The binder covers a largely helical surface of a DUF4197 domain-containing protein from Sphingomonadaceae, where hydrophobic and aromatic side chains lie among charged and polar ones, bordered by loops. The binder itself is a 63-residue miniprotein with two helices. All structures and binding effects described here come from a model, and none is an experimental result.

Target sequence: MQAVGRRAVLAGFLATGVMALPGCTTIGRPSYTDIIENLLMLSSQRAFARLTQPDGFWDSQVARINMPVLFGRPGSVAQKVFRSPLFKEKLQRELNRIAEDGARVAAPIVYDAVRSLTVTDALALLRGGDTSATTFLRQSMGSGLVNAMIPELDRVMRMAEDPILNTAVNALTGVNMADAAHALALEADNAIWYEIGAQEADIRAHPESTNDGALIAALKLAKGI

Starting binder: MKLRKIILLFYYYYKYLAKYYYKKYKKAKSKKGRKKALLMYRKYKFKKDSQYWYYKNFYDFDQ

Backbone model:
Amino acid sequence: MQAVGRRAVLAGFLATGVMALPGCTTIGRPSYTDIIENLLMLSSQRAFARLTQPDGFWDSQVARINMPVLFGRPGSVAQKVFRSPLFKEKLQRELNRIAEDGARVAAPIVYDAVRSLTVTDALALLRGGDTSATTFLRQSMGSGLVNAMIPELDRVMRMAEDPILNTAVNALTGVNMADAAHALALEADNAIWYEIGAQEADIRAHPESTNDGALIAALKLAKGI
Amino acid sequence: MKLRKIILLFYYYYKYLAKYYYKKYKKAKSKKGRKKALLMYRKYKFKKDSQYWYYKNFYDFDQ
């Protein structure tokens, strides 16, 4: 029994405000803030559903982390190691597998950020580009998602029994596991935000796929000037 | 500092890849190849722009 279906039945007005307010139909005009929250929650849930599956990053053409320059200075031992195509692929696969753990930490943090998001001009976000709400959320979170993922990525990287990863880190001049974990957190953050934005764009292009009548109506209204 | 240098290395790497896939997009002969090239261009442009944003807003270490 999901409240979302009942909001769809209410013909595209902001269902939460309308359903909760006795006799306040003038205040019950669609709350674009609630619509932005729903858009972002659905976008985030779809993104993390894809990214936290086994090989979720690796199998995605857009989320796959390409990292071979992370550890290279010209002329270093690390640079010579990263020239091997077989080593590069093995290293990339391992880093993308570890990024799944980062995404599992990131998901609830993004969901909480969506629920607490303060928006002063939600209509502008709805009328903005295909990823305008995602961009706004990312900017409001700043470095928070990166910072939250670093401890988990560092833990997983240190506990991994993977000679490819250990070889890459040990070969690097001036880089340690903490720096590698931070770099991977930045790459995971980038991939996560790209995927969330891609899901927002897809929802905007195919609003009927949401089965959320209020969201569908709001997106159609924002498209119509 | 070292992390900011890593961010710049990724910026130039993704800038190169975005340029590479934009060129492939313009040269594509099939609809499927054009669509894939455009997807990769958009991905690497986004990654490049994210590195720029990290570099300009490198407050993880300045705070």
């Amino acid at each position: 029994m999901q409240a979302v279906g009942r909001r769809a039945v209410l013909a595209g007005f902001l269902a939460t405000g309308v359903m909760a307010l006795p006799g306040c139909t003038t205040i019950g005009r669609p709350s674009y803030t609630d619509i932005i929250e729903n858009l972002l929650m659905l976008s985030s849930q779809r993104a993390f559903a894809r990214l936290t599956q086994p090989d979720g990053f690796w199998d995605s053409q857009v989320a796959r982390i390409n990292m071979p320059v992370l550890f290279g200075r010209p002329g270093s031992v690390a640079q010579k190691v990263f020239r091997s195509p077989l080593f590069k692929e093995k290293l990339q696969r391992e880093l993308n597998r570890i990024a799944e753990d980062g995404a599992r930490v990131a998901a609830p943090i993004v969901y909480d950020a969506v629920r607490s998001l303060t928006v002063t001009d939600a209509l502008a976000l709805l009328r903005g580009g295909d990823t305008s709400a995602t961009t706004f959320l990312r900017q409001s979170m700043g470095s928070g998602l990166v910072n939250a993922m670093i401890p988990e990525l560092d833990r997983v990287m240190r506990m991994a029994e993977d000679p490819i990863l250990n070889t890459a880190v040990n070969a690097l001049t001036g880089v340690n596991m903490a720096d590698a974990a931070h770099a991977l957190a930045l790459e995971a953050d980038n991939a996560i935000w790209y995927e969330i934005g891609a899901q927002e764009a897809d929802i905007r292009a195919h609003p009927e796929s949401t089965n959320d009548g209020a969201l569908i109506a709001a997106l159609k209204l924002a498209k119509g000037i | 500092m070292k992390l900011r240098k890593i961010i710049l290395l990724f910026y130039y790497y993704y800038k190169y890849l975005a340029k590479y896939y934009y060129k492939k997009y313009k040269k594509a002969k099939s609809k499927k190849g054009r669509k894939k090239a455009l997807l990769m261009y958009r991905k690497y442009k986004f990654k490049k722009d994210s590195q720029y944003w990290y570099y300009k807003n490198f407050y993880d270490f300045d705070q």

Every mutation is in the binder. Each mutant is made from, and compared with, the working design, meaning the best one so far.

## Mutant 1

What does Asp60→Glu do near the end of helix 2?

Prediction: It is predicted to be advantageous and is kept. Neither acid touches the target steadily. Contacts appear elsewhere, including binder Phe10 with target Met67 and binder Trp53 with target Arg138, so the benefit may be indirect.

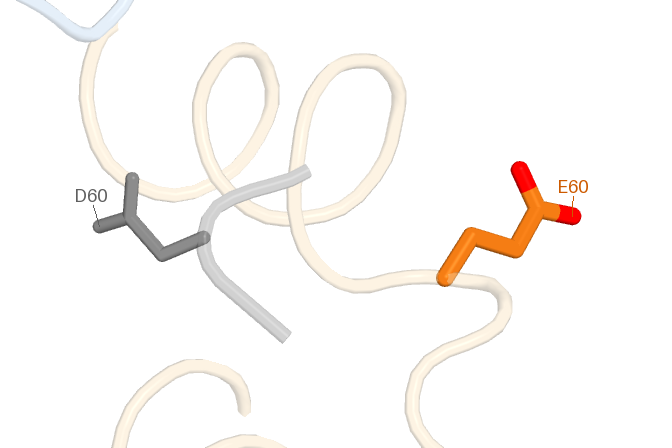
Asp60→Glu, with the old side chain gray and the new one orange; target residues, otherwise blue, are too distant to appear. These views use one predicted model apiece and draw its polar contacts as dashes; some don't hold up in repeat predictions, and the text doesn't count them.

## Mutant 2

How does Phe10→His fare in helix 1?

Prediction: By the model, this mutant is less likely to bind, so Phe10 stays. Both rings meet target Val69 and Glu187, but histidine trades Met67 for Ala183. A smaller, more polar ring probably suits this partly hydrophobic patch less well.

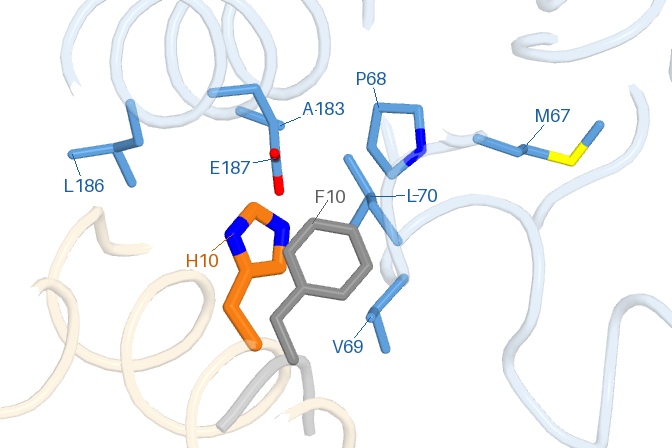
Phe10→His beside target Met67, Val69, Ala183 and Glu187.

## Mutant 3

What follows from combining Lys2→Gly, Ile6→Val, Phe10→Tyr and Leu39→Ile?

Prediction: The set is predicted to be damaging and is dropped. Binder positions 2 and 6 lose target Gly174 and Leu70, respectively, and Ile39 only grazes target Val62. Tyr10 hydrogen-bonds to the target's Val69 backbone but leaves Met67. Lost packing may outweigh the added bonding, though no single mutation can be blamed.

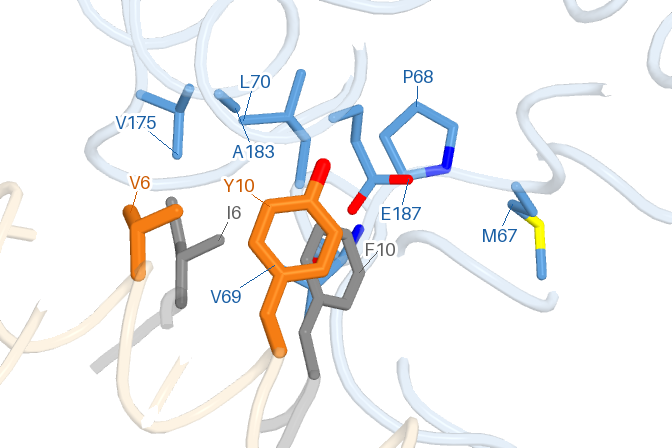
Phe10→Tyr and Ile6→Val near target Met67, Val69 and Leu70.

## Mutant 4

Does Lys43→Arg in helix 2 make a difference?

Prediction: Binding becomes less likely in the model, and Lys43 remains. Arginine keeps the charge and the hydrogen bond to the target's Gln61 backbone, but no longer rests against Val62. The binder also shifts, suggesting that the broader tip fits this loop less well.

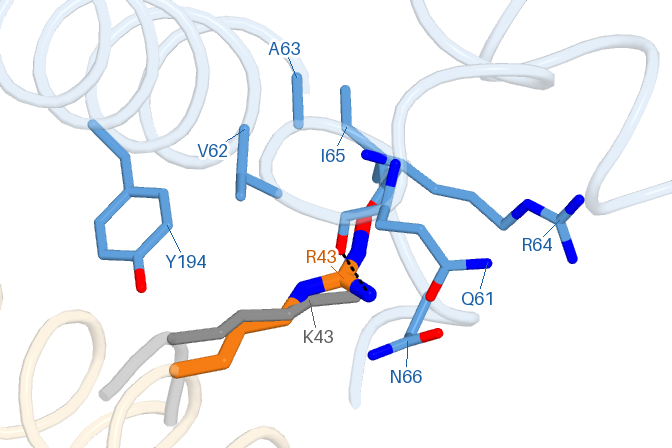
Lys43→Arg beside target Gln61 and Val62.

## Mutant 5

What is the effect of Gln51→Tyr in helix 2?

Prediction: The mutation is predicted to be advantageous and joins the working design. Glutamine only brushes target Glu187 and Asn190, whereas tyrosine lies against Leu186 and hydrogen-bonds to Glu187. A ring tipped with a hydroxyl seems well matched to these hydrophobic and acidic neighbours.

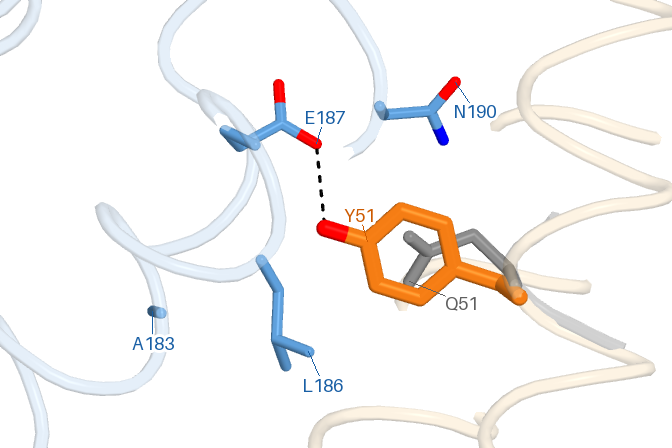
Gln51→Tyr with target Leu186, Glu187 and Asn190.

## Mutant 6

How do Phe46→Val and Phe58→Leu fare together in helix 2?

Prediction: They are predicted to be tolerated, with no clear gain, and are not adopted. Val46 retains target Tyr194 but loses Asn190 and Trp193, while Leu58 leaves target Gly142 and Ser143. The binder shifts and makes new contacts elsewhere, which may compensate.

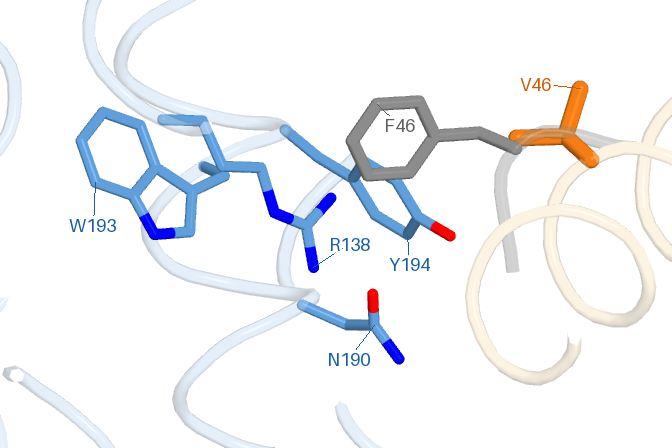
Phe46→Val near target Asn190, Trp193 and Tyr194.

## Mutant 7

What happens with Leu39→Tyr in helix 2?

Prediction: A damaging effect is predicted, so Leu39 stays. Leucine touches both Gln61 and Val62 of the target, and tyrosine only Gln61. The bulky ring may sit awkwardly against this loop.

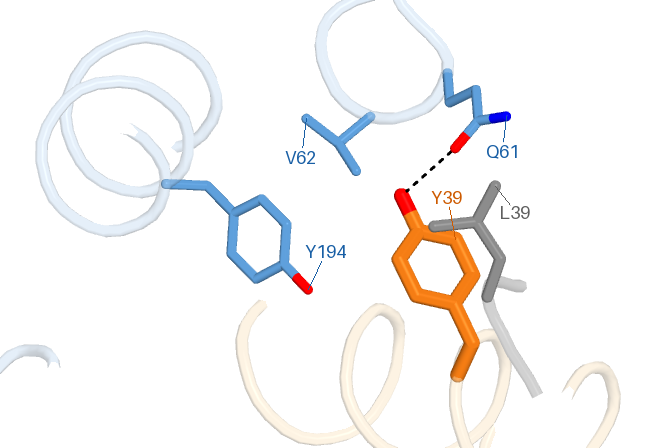
Leu39→Tyr beside target Gln61 and Val62.

## Mutant 8

What comes of Leu9→His, Phe10→Leu, Ser50→Trp and Tyr54→Asn?

Prediction: The mutant is far less likely to bind, by the model, and is discarded. It cannot be placed reliably on the target, so its contacts are unknown. In the working design, Ser50 and Tyr54 both hydrogen-bond to target Arg138 and Asn190. Bulky tryptophan and short asparagine could disrupt that network, but the four effects cannot be separated.

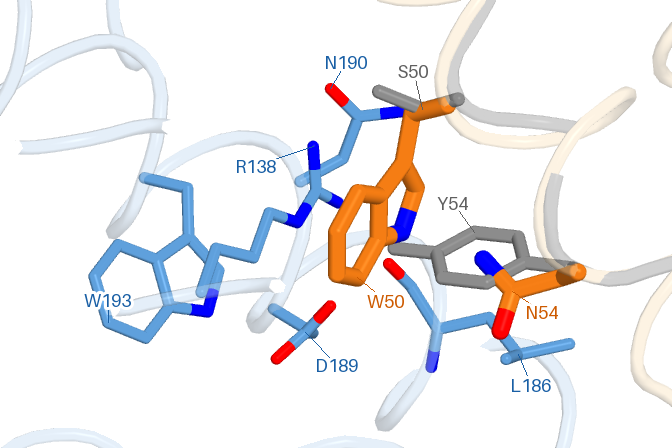
Tyr54→Asn and Ser50→Trp laid onto the working design's pose, near target Arg138, Asp189 and Asn190.

## Mutant 9

How does helix 2 respond to Lys47→Arg with Tyr59→Lys?

Prediction: The pair is predicted to be advantageous, and both carry forward. Position 47 exchanges a salt bridge with target Glu187 for a hydrogen bond to the target's Val62 backbone. Position 59 has no lasting contact either way, but nearby binder Glu60 and Phe61 now engage target Ser143. Either mutation could be responsible.

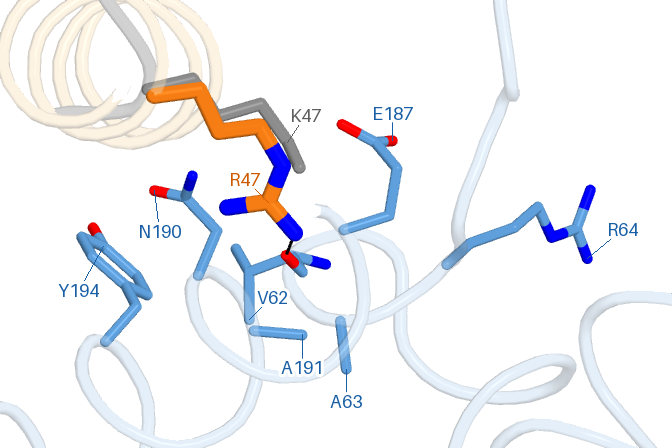
Lys47→Arg among target Val62, Glu187 and Asn190.

## Mutant 10

What does Leu3→Ile do at the start of helix 1?

Prediction: The modelled chance of binding is about the same, and Leu3 remains. Isoleucine keeps the contact with target His182 and adds Leu186, without evident benefit from the extra packing.

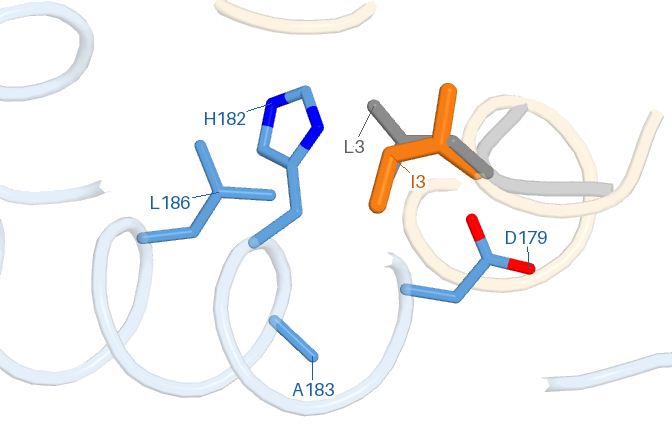
Leu3→Ile beside target His182 and Leu186.

## Mutant 11

Does the reversal Glu60→Asp matter now?

Prediction: It is predicted to be tolerated, with little change, so Glu60 stays. Both residues hydrogen-bond to target Ser143 through their backbone, and aspartate also bonds to target Asn147. Backbone contacts may make side-chain length less important in this working design.

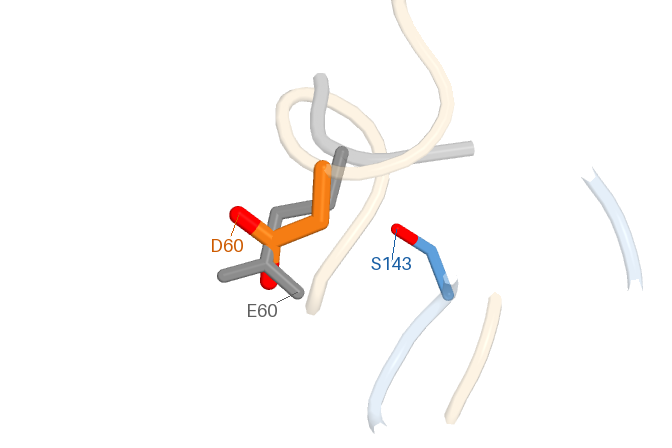
Glu60→Asp next to target Ser143.

## Mutant 12

How does the polar replacement Leu3→Gln fare?

Prediction: The model finds binding about equally likely, leaving the working design unchanged. Glutamine still lies against target His182 and adds hydrogen bonds to it and Asp179. Contacts lost at the binder's other terminus may offset these.

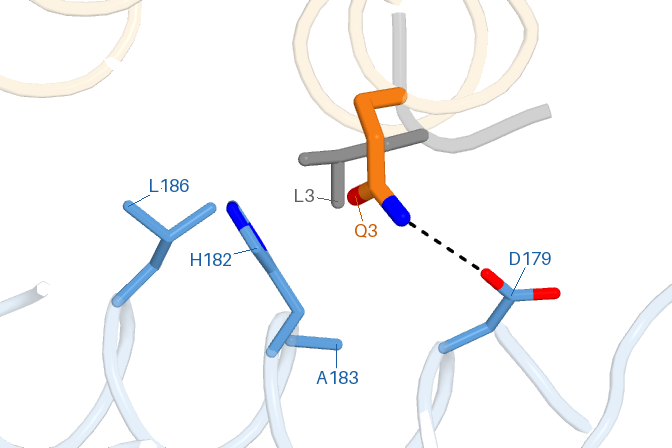
Leu3→Gln with target Asp179 and His182.

## Mutant 13

What results from Tyr14→Phe, Lys36→Arg, Tyr54→Trp and Phe61→Met?

Prediction: Together they are predicted to be damaging, and none is kept. Phe14 lacks the hydroxyl that bonds to target Glu187. Trp54 still touches target Leu186 but loses tyrosine's hydrogen bonds, including those to Arg138, Asp189 and Asn190. Binder Met61 makes only faint contact, while Arg36 gains a bond to target Gln61. The missing hydroxyls are a plausible cause, though not an isolated one.

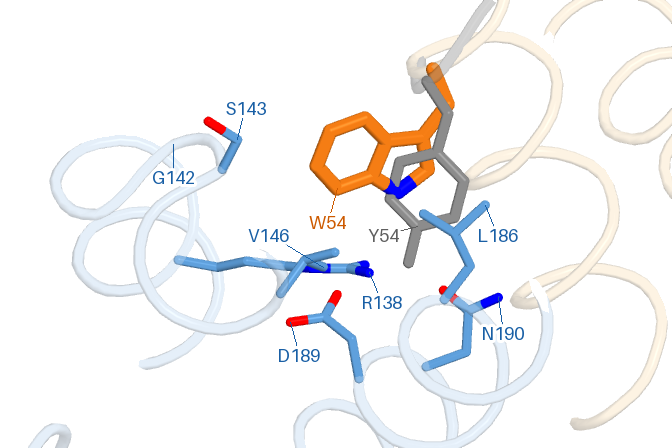
Tyr54→Trp among target Arg138, Leu186, Asp189 and Asn190.

## Mutant 14

What results from Lys5→Glu, Leu39→Ile, Ser50→Gly and Phe58→Tyr?

Prediction: This mutant is more likely to bind, by the model, and becomes the working design. Positions 5 and 58 have no stable contact before or after, Ile39 loosens its contact with target Val62, and Gly50 gives up hydrogen bonds to target Arg138 and Asn190. Elsewhere, the backbone of binder Arg47 gains a bond to Asn190. The contacts do not clearly explain the gain.

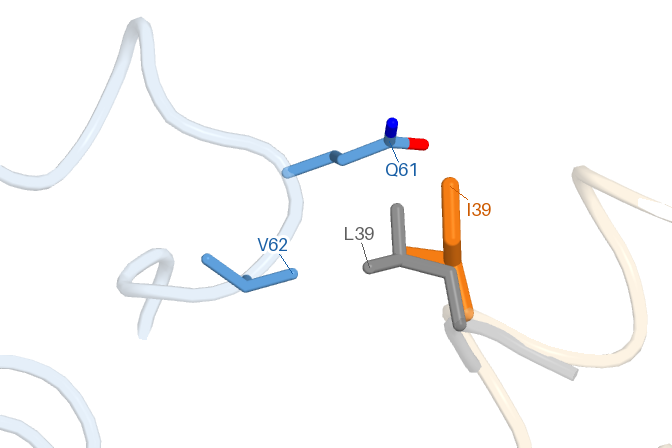
Leu39→Ile beside target Gln61 and Val62.

## Mutant 15

What is the effect of Tyr14→Asp in helix 1?

Prediction: It is predicted to be damaging, so Tyr14 is retained. Tyrosine leans on target Glu187 and hydrogen-bonds to it, whereas aspartate finds no steady partner. It is probably too short, and the two negative charges may repel.

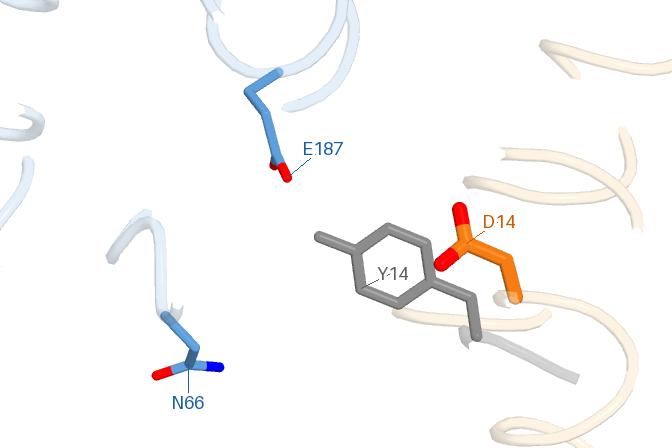
Tyr14→Asp near target Asn66 and Glu187.

## Mutant 16

How does Phe46→Leu fare in helix 2?

Prediction: The mutation is predicted to be severely damaging, and Phe46 stays. Leucine keeps target Tyr194 but loses Trp193, and binder Tyr13 lets go of target Asn66. Lost aromatic packing may contribute, yet valine also loses Trp193 in the tolerated Mutant 6. The cost may therefore depend on side-chain shape or the surrounding sequence.

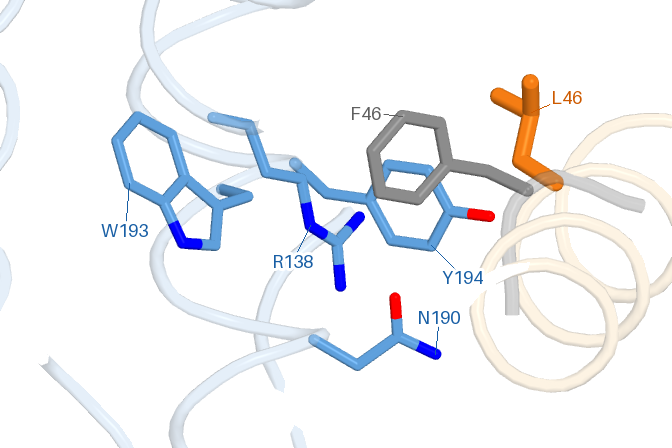
Phe46→Leu beside target Trp193 and Tyr194.

## What the predictions favor

The best design is Mutant 14, which by the model is far more likely to bind than the starting binder. It carries Lys5→Glu, Leu39→Ile, Lys47→Arg, Ser50→Gly, Gln51→Tyr, Phe58→Tyr, Tyr59→Lys and Asp60→Glu.

Final binder: MKLREIILLFYYYYKYLAKYYYKKYKKAKSKKGRKKALIMYRKYKFRKDGYYWYYKNYKEFDQ

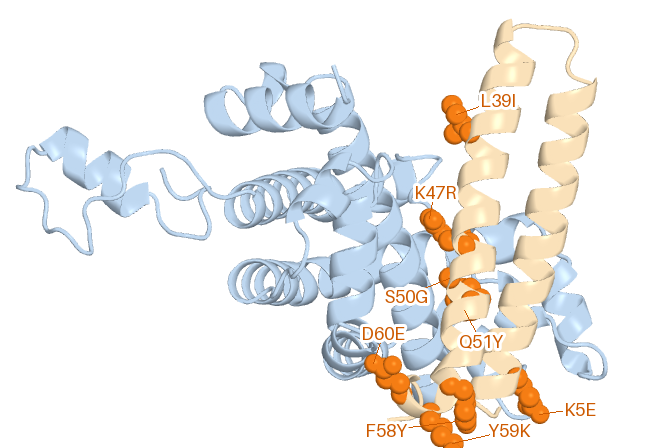
The final complex, with the target pale blue, the binder pale orange and side chains that differ from the start as orange spheres.

The predictions favor tyrosines that combine packing with hydrogen bonding: binder Tyr14 and Tyr51 at target Glu187, and binder Tyr54 at target Arg138, Leu186 and Asp189, although Tyr54 is changed only alongside other positions. They also favor phenylalanine at position 10, against target Met67 and Val69, and at 46, against target Trp193 and Tyr194.

Along the target loop around Gln61 and Val62, the preferred design bonds to the backbone through Lys43 and Arg47, the latter introduced together with Lys59. Binder position 3 accepts hydrophobic or polar side chains, and position 50 can be as small as glycine. The predictions argue against histidine at 10, aspartate at 14, tyrosine at 39, arginine at 43 and, especially, leucine at 46.